Substitutions in a nanobody against a DUF3764 protein

The surface covered by this nanobody lay where a helix runs beside the edge of a beta sheet in the target, a DUF3764 domain-containing protein from Synechococcales. It offered exposed strand backbone, hydrophobic side chains and a few charges. All structures and binding effects described here were predicted by a model, and none is an experimental finding.

Target sequence: MVILSGRPFPRLLVETHVLTFRITTPFDEWAKTYDGSTDLQKAAGITSLYRGVSKDDPSRCCAVMQAEAGVMERFIADNAELIASSGHVLESTTAQVFLDHA

Starting nanobody: DVQLVESGGGLVQPGGSLRLSCAASGFTSSLDVMGWFRQAPGKEREFIGAIIVKIGMTYYAVSEKGRFTISRDNSKNTLYLQMNSLRPEDTAVYYCAARLKGDGPSDPEGYDYWGQGTLVTVSS

Predicted structure:
């Protein structure tokens, strides 16, 4: 609780999503498409923090993104075909959600 | 009407595995999320994980540490929970839940339908 840290009553609704998934394209190709979609992500209220590939398996990736509750799920559902076209295997996607407060 | 019926619970030894099933009937194309929760006596209901039905994406509670896997058989409208490396602390009633519309798959308040639960007991 940081009530007295210069913000009298902070309310943080932002969620950090750590996603892992498989890709069918080479990482560099997938990454170009991912990076090229950053403006679309921002317009939807999503901030991209990280994207990378597994050291042990070149077909597995990790992305870390932030958004308000529900935004990530809606974005993926609304843009499923575009995301899949990058080589992202949607059904392989798993996520864990973190908060930046307690 | 959507009905959710869990099965597969029972007594299992520590370190063992168990697969739970949740049969959905009356299911419509508007169902957005299916999830697994559990509740031990005297404790609050705990999120385990969920699947976004339309796209197959899954969410897991961090506390699972990779021991549990959620999957769904679209042809049978059945949700599964594969539980491995079971511990006495996993003893609970396990619930399947479903949401017609909404955001955030880990929030129990957002689920519209709940199954009756199936008891899992992990004991030597």
């Amino acid at each position: 609780m940081v009530i007295l840290s210069g913000r009298p009553f902070p309310r943080l609704l932002v969620e950090t999503h750590v996603l892992t998934f498989r890709i069918t394209t080479p990482f560099d190709e997938w990454a170009k498409t991912y990076d090229g979609s950053t403006d679309l992500q921002k317009a939807a209220g999503i901030t991209s923090l990280y994207r990378g590939v597994s050291k042990d398996d070149p077909s597995r990736c990790c992305a870390v993104m932030q958004a308000e509750a529900g935004v990530m799920e809606r974005f993926i559902a609304d843009n499923a075909e575009l995301i899949a076209s990058s080589g992202h295997v949607l059904e392989s996607t798993t996520a864990q959600v973190f908060l930046d407060h307690a | 009407d959507v009905q959710l019926v869990e099965s597969g619970g029972g007594l299992v030894q520590p370190g063992g595995s168990l697969r739970l099933s949740c049969a959905a009937s009356g299911f419509t194309s508007s169902l957005d999320v299916m999830g697994w929760f559990r509740q031990a006596p005297g404790k609050e209901r705990e999120f385990i994980g969920a699947i976004i039905v339309k796209i197959g994406m899954t969410y897991y509670a961090v506390s699972e540490k990779g021991r549990f896997t959620i999957s769904r058989d679209n042809s049978k409208n059945t949700l599964y929970l594969q539980m491995n490396s079971l511990r006495p602390e996993d003893t609970a009633v396990y619930y399947c839940a479903a949401r017609l519309k909404g955001d955030g798959p880990s929030d129990p308040e957002g689920y519209d339908y709940w199954g009756q639960g199936t008891l899992v007991t992990v004991s030597s």

Residues are numbered sequentially along each chain, with no antibody numbering scheme. At the start, the binder's Thr58 and Tyr60 paired backbone to backbone with the target strand at Thr93 and Ala95. In CDR2, Ile55 and Met57 rested against target Ile76, while Tyr59 hydrogen-bonded to target His17 and Glu73. From CDR3, Asp103 formed a salt bridge with target Arg74. Each mutant was made from, and compared with, the baseline, meaning the best design up to that point.

1. With arginine in place of Met57 in CDR2, the target was predicted to be held much more weakly. The methionine had nestled against target Leu19, Ile76 and Thr93, whereas the mutant could not be placed on the target with confidence. A charged group probably suited this largely nonpolar spot poorly. The starting design remained the baseline.

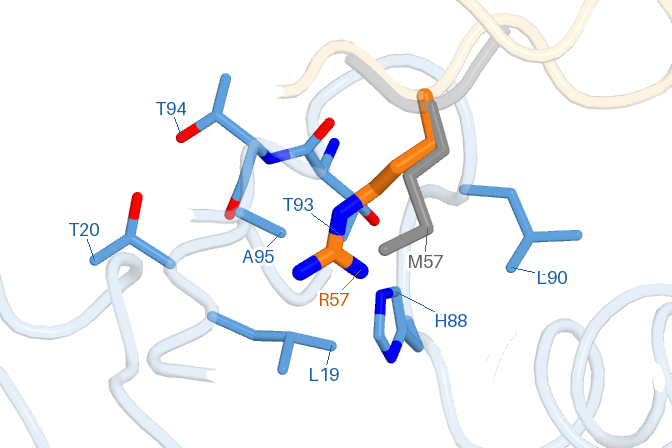
Arginine (new, orange) in place of Met57 (old, gray), laid onto the earlier design's pose, with target residues including Leu19, Leu90 and Thr93 in blue. Each close-up shows one of several predicted models, with close polar atoms joined by dashes; the discussion ignores those that don't recur across predictions.

2. What phenylalanine in place of Asp32 and tyrosine in place of Ser106 produced was tighter predicted binding. Neither original residue had touched the target consistently. Now Phe32 in CDR1 lay against target Glu73 and Ala77, and Tyr106 in CDR3 leaned on target Val97 and hydrogen-bonded to its backbone. The binder's Ile52 also reached target Glu73. The rings plausibly covered surface that the shorter side chains had left open, though their contributions could not be separated. Both were carried forward.

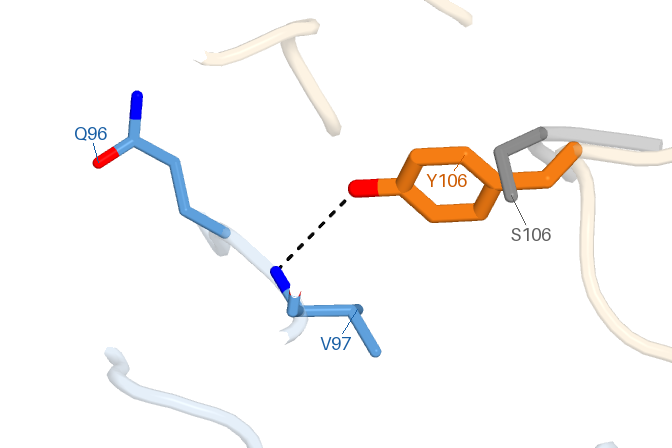
Tyrosine in place of Ser106, with target Gln96 and Val97.

3. The mutant with glycine in place of Asp103 was expected to bind the target about equally well. The salt bridge to target Arg74 disappeared, leaving only a glancing contact with target Gly70. That charge pair apparently contributed little, as often happens when water competes for both partners. The baseline kept Asp103.

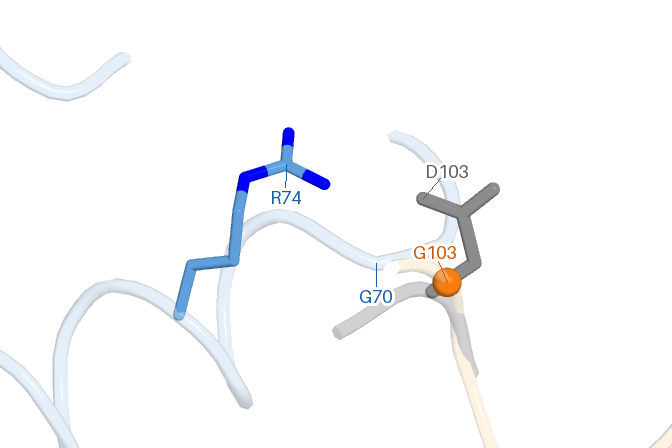
Glycine in place of Asp103, with target Gly70 and Arg74.

4. According to the structural model, serine in place of Val33 increased binding to the target. Neither residue at this CDR1 position made a lasting contact. The binder's Tyr59 regained a hydrogen bond to target His17 that had been seen in the starting design, so the smaller, polar side chain may have acted indirectly by letting its neighbours settle. Ser33 joined the baseline.

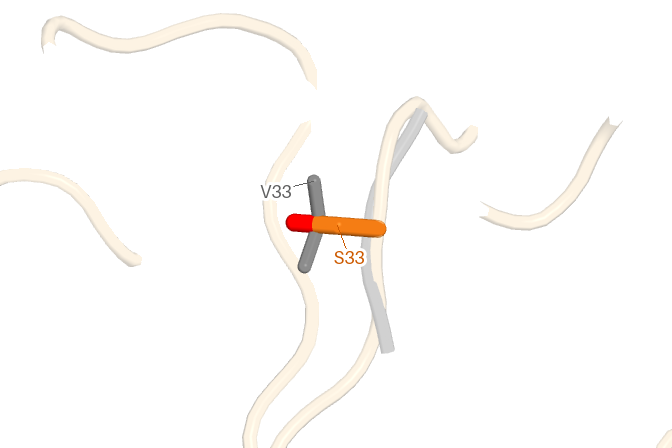
Serine in place of Val33, with no target residue near enough to be drawn.

5. The binder was modified with glycine in place of Asp103 and phenylalanine in place of Gly104, and its computed affinity fell steeply. Asp103 had paired with target Arg74 and Gly104 had grazed target Gly70 and Glu73, but the mutant gave no reliable bound arrangement. Since glycine at 103 had been tolerated on an earlier baseline, suspicion fell on the bulky ring at 104. Neither substitution was kept.

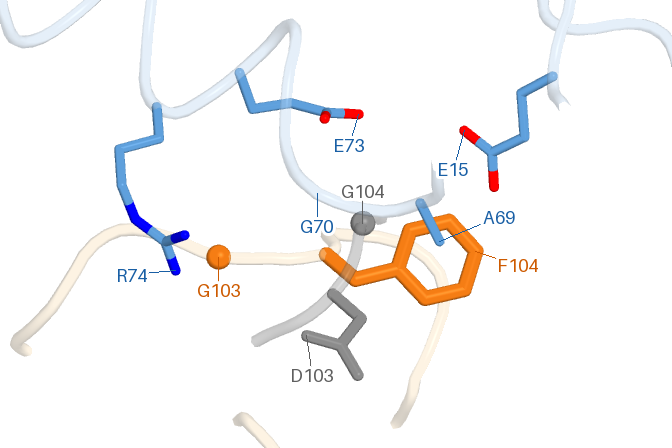
Phenylalanine in place of Gly104 and glycine in place of Asp103, with target Glu15, Ala69, Gly70, Glu73 and Arg74.

6. With asparagine in place of Gly110 in CDR3, the target was predicted to be held far more tightly. Position 110 had no persistent contact before or after, yet the interface shifted. The binder's Arg99 gained a salt bridge to target Glu73, the Asp103 backbone hydrogen-bonded to that same glutamate, and binder Lys54 bonded to the backbone of target Ala77. Meanwhile Met57 left target Leu19, and Tyr59 left target His17. Asparagine may have steadied CDR3 in a shape that presented its polar groups to the target helix. This mutant became the baseline.

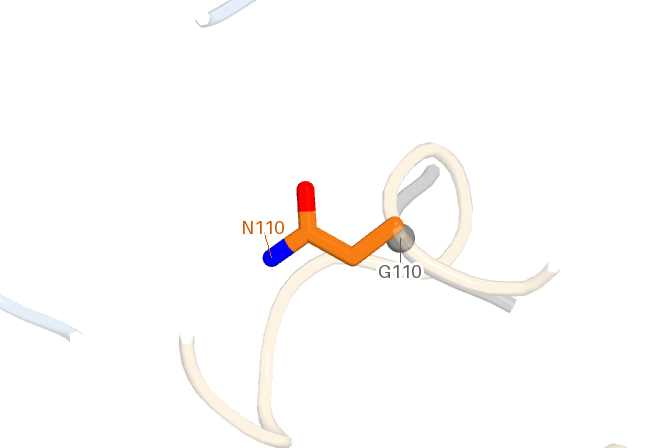
Asparagine in place of Gly110, with no target residue close enough to appear.

7. What proline in place of Phe32 and alanine in place of Gly56 produced was much weaker modelled binding. Proline lost the ring's contacts with target Glu73 and Ala77. In CDR2, Gly56 had only brushed target Leu90, Glu91 and Thr93; alanine pressed on Glu91, and the binder's adjacent Ile55 lost its backbone hydrogen bond to that residue. The binder's Lys54 hydrogen bond and Arg99 salt bridge also went. Either substitution could have done the damage, and both were dropped.

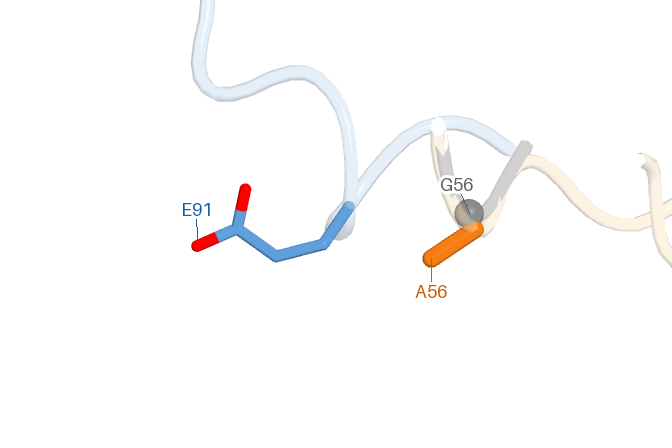
Alanine in place of Gly56, with target Glu91.

8. The mutant with isoleucine in place of Asp103 bound about as well as the baseline in the prediction. Both residues hydrogen-bonded to target Glu73 through their backbone, an interaction that needs no particular side chain. This agreed with the earlier tolerance of glycine here. Asp103 stayed.

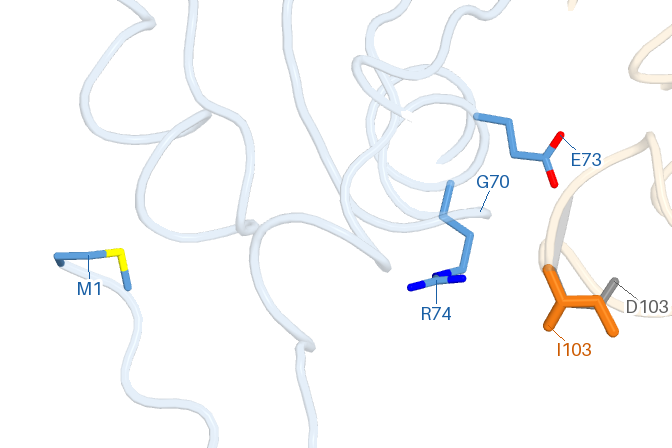
Isoleucine in place of Asp103, with target Met1, Gly70, Glu73 and Arg74.

9. According to the structural model, arginine in place of Gly102 in CDR3 left binding essentially unaffected. Arginine preserved the backbone hydrogen bond to target Arg74, lay against that residue and added a salt bridge to target Asp78. The binder's Asp103 also paired with target Arg74, but its Lys54 and Ile55 both lost contact with target Ala77. Gains and losses seemed to cancel, and the baseline was unchanged.

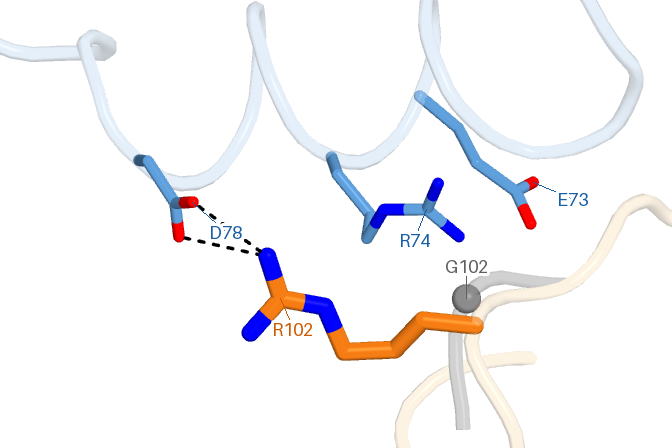
Arginine in place of Gly102, with target Glu73, Arg74 and Asp78.

10. The binder was altered with isoleucine in place of Asn110, and its predicted affinity dropped sharply. Again the position made no consistent target contact. Although Tyr59 returned to target His17, three links broke: Arg99 to target Glu73, the Gly102 backbone to target Arg74, and the Ile55 backbone to target Glu91. With both glycine and isoleucine far behind asparagine, the loop seemed to benefit from its particular polarity or backbone preferences. Asn110 was retained.

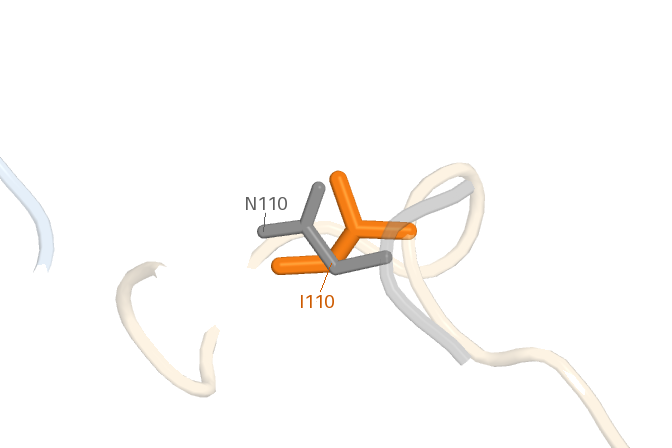
Isoleucine in place of Asn110, with no target residue within drawing range.

11. With lysine in place of Arg99 and proline in place of Gly102, the target was expected to be held more weakly. Lysine, despite its positive charge, did not reproduce the salt bridge to target Glu73, perhaps for want of arginine's reach. Proline touched target Arg74 but lost the backbone hydrogen bond to it. The Asp103 backbone also released target Glu73, and Lys54 and Ile55 left target Ala77. The blame could not be divided, and neither substitution was adopted.

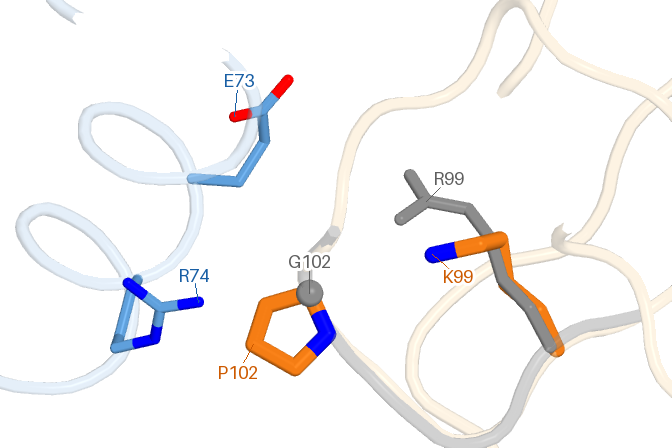
Proline in place of Gly102 and lysine in place of Arg99, with target Glu73 and Arg74.

12. What leucine in place of Met57 and proline in place of Gly102 produced was far weaker computed binding. Leucine kept methionine's contacts with target Ile76 and Thr93, while proline traded the backbone hydrogen bond for packing against target Glu73 and Arg74. As in the previous mutant, the binder's Lys54, Ile55 and Asp103 lost contacts with the target helix. The repetition suggested that rigid proline distorted the loop, although a cost from branched leucine could not be excluded. The baseline stood.

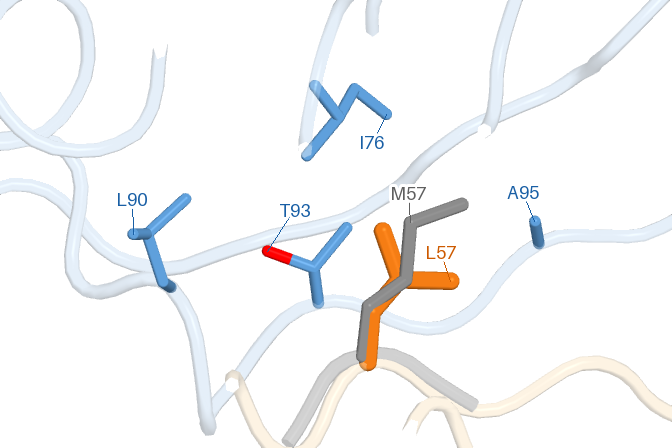
Leucine in place of Met57, with target Ile76, Leu90, Thr93 and Ala95.

13. The mutant with histidine in place of Gly104 was predicted to bind much worse. Histidine hydrogen-bonded to target Glu15 and packed against it and target Ala69 and Val97. However, target Glu73 lost its bonds to the binder's backbone at 103 and 104 and its salt bridge with Arg99, and Lys54 let go of target Ala77. Making room for a side chain probably pushed the loop off the glutamate, which would also fit the earlier phenylalanine result. Gly104 remained.

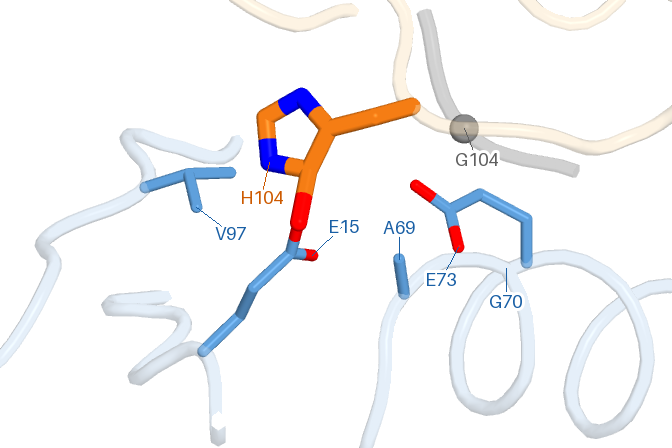
Histidine in place of Gly104, with target Glu15, Ala69, Gly70, Glu73 and Val97.

14. According to the structural model, alanine in place of Gly56 together with arginine in place of Gly102 decreased binding. The gains at target Arg74 and Asp78 and the losses at target Ala77 matched mutant 9, where arginine alone had been neutral, so alanine was the likely cause. As in mutant 7, it pressed on target Glu91 while Ile55 lost its backbone bond there. Even a methyl group seemed too much for this turn. The pair was set aside.

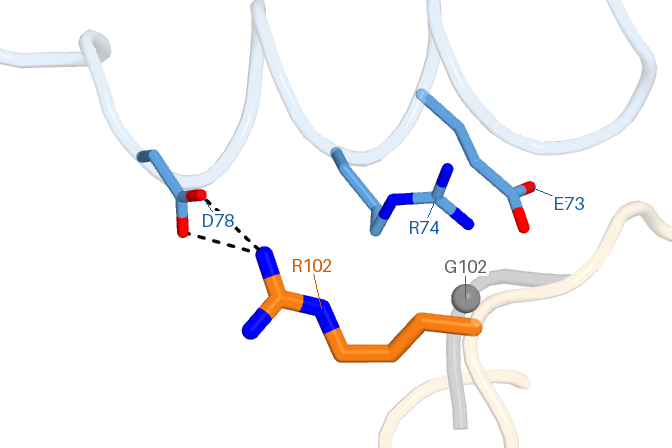
Arginine in place of Gly102, shown beside target Glu73, Arg74 and Asp78.

15. The binder was changed with phenylalanine in place of Gly102, and its modelled affinity fell a long way. The ring lay across target Glu73, Arg74 and Ala77, but the backbone hydrogen bond to Arg74 vanished, and the binder's Phe32, Lys54 and Ile55 all lost target Ala77. The ring apparently competed for occupied surface, whereas flexible arginine had spared both the backbone bond and the Phe32 contact. The baseline kept Gly102.

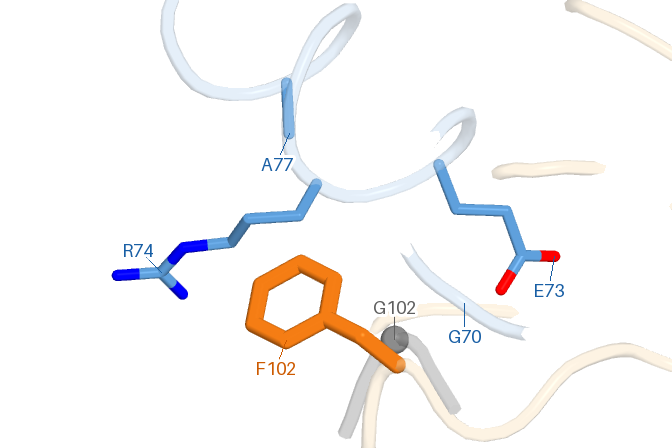
Phenylalanine in place of Gly102, with target Gly70, Glu73, Arg74 and Ala77.

16. With valine in place of Ile52 and arginine in place of Gly104, the predicted hold on the target was far weaker. The shorter valine no longer reached target Glu73, and arginine exchanged the backbone bond to that glutamate for contact with target Ala69. The binder's Lys54, Arg99 and Gly102 lost their polar links too. This resembled the other replacements of Gly104, though valine's share was unknown. Neither was carried forward.

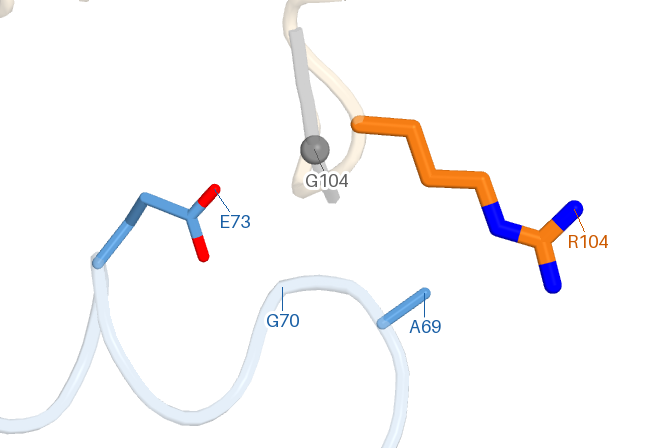
Arginine in place of Gly104, with target Ala69, Gly70 and Glu73.

17. What tryptophan in place of Ile55 produced was much weaker predicted binding. Isoleucine had fitted among target Ile76, Ala77 and Leu90. Tryptophan kept Leu90 and the backbone bond to target Glu91, but swapped the other two for target Ala80. The binder's Phe32 and Lys54 lost target Ala77, and Ile52 lost target Glu73, suggesting that the large ring wedged the binder away from the helix. Ile55 was kept.

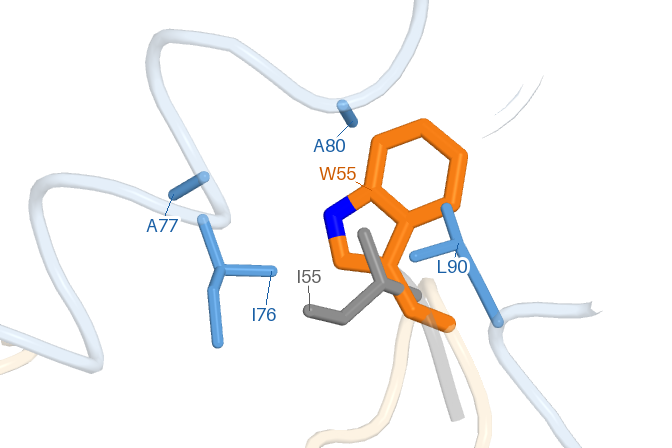
Tryptophan in place of Ile55, with target Ile76, Ala77, Ala80 and Leu90.

The best design overall was mutant 6, predicted to bind far better than the start and modelled with a confident interface. It carried phenylalanine in place of Asp32, serine in place of Val33, tyrosine in place of Ser106 and asparagine in place of Gly110.

Final nanobody: DVQLVESGGGLVQPGGSLRLSCAASGFTSSLFSMGWFRQAPGKEREFIGAIIVKIGMTYYAVSEKGRFTISRDNSKNTLYLQMNSLRPEDTAVYYCAARLKGDGPYDPENYDYWGQGTLVTVSS

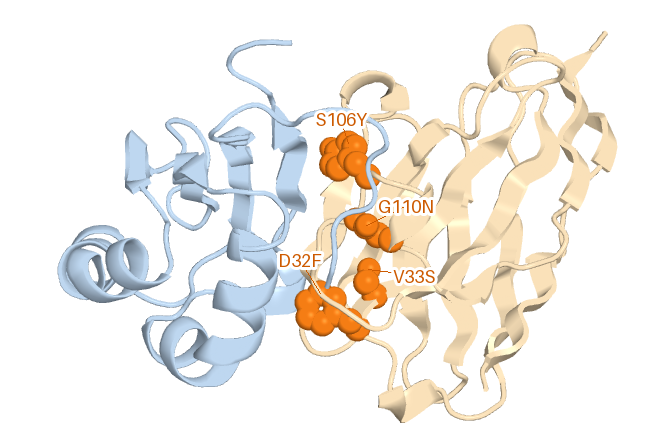
The whole final complex, with the target pale blue, the binder pale orange and the side chains that differ from the start as orange spheres.

The predictions favored a binder that gripped both the target's strand edge and its helix. Along the strand, the binder's Thr58 and Tyr60 supplied backbone pairing, while its Tyr59, Val62 and Tyr106 covered target Ala95 through Phe98. Moderately sized hydrophobic side chains at binder positions 55 and 57 suited the patch around target Ile76, and aromatic rings at 32 and 106 helped as a pair. On the helix, target Glu73 was the hub, surrounded by the binder's Phe32, Ile52 and Tyr59, the charge of Arg99 and the backbone of residues 103 and 104. Away from the contact surface, the models preferred small polar residues, serine at 33 and asparagine at 110.

The predictions also favored keeping glycine at binder positions 56 and 104, and avoiding arginine at 57, tryptophan at 55, and phenylalanine or probably proline at 102. Position 103 tolerated very different side chains and 102 accepted arginine, but salt bridges to target Arg74 or Asp78 brought no clear gain. New side-chain contacts generally did not pay when they came at the expense of backbone hydrogen bonds or the network around target Glu73.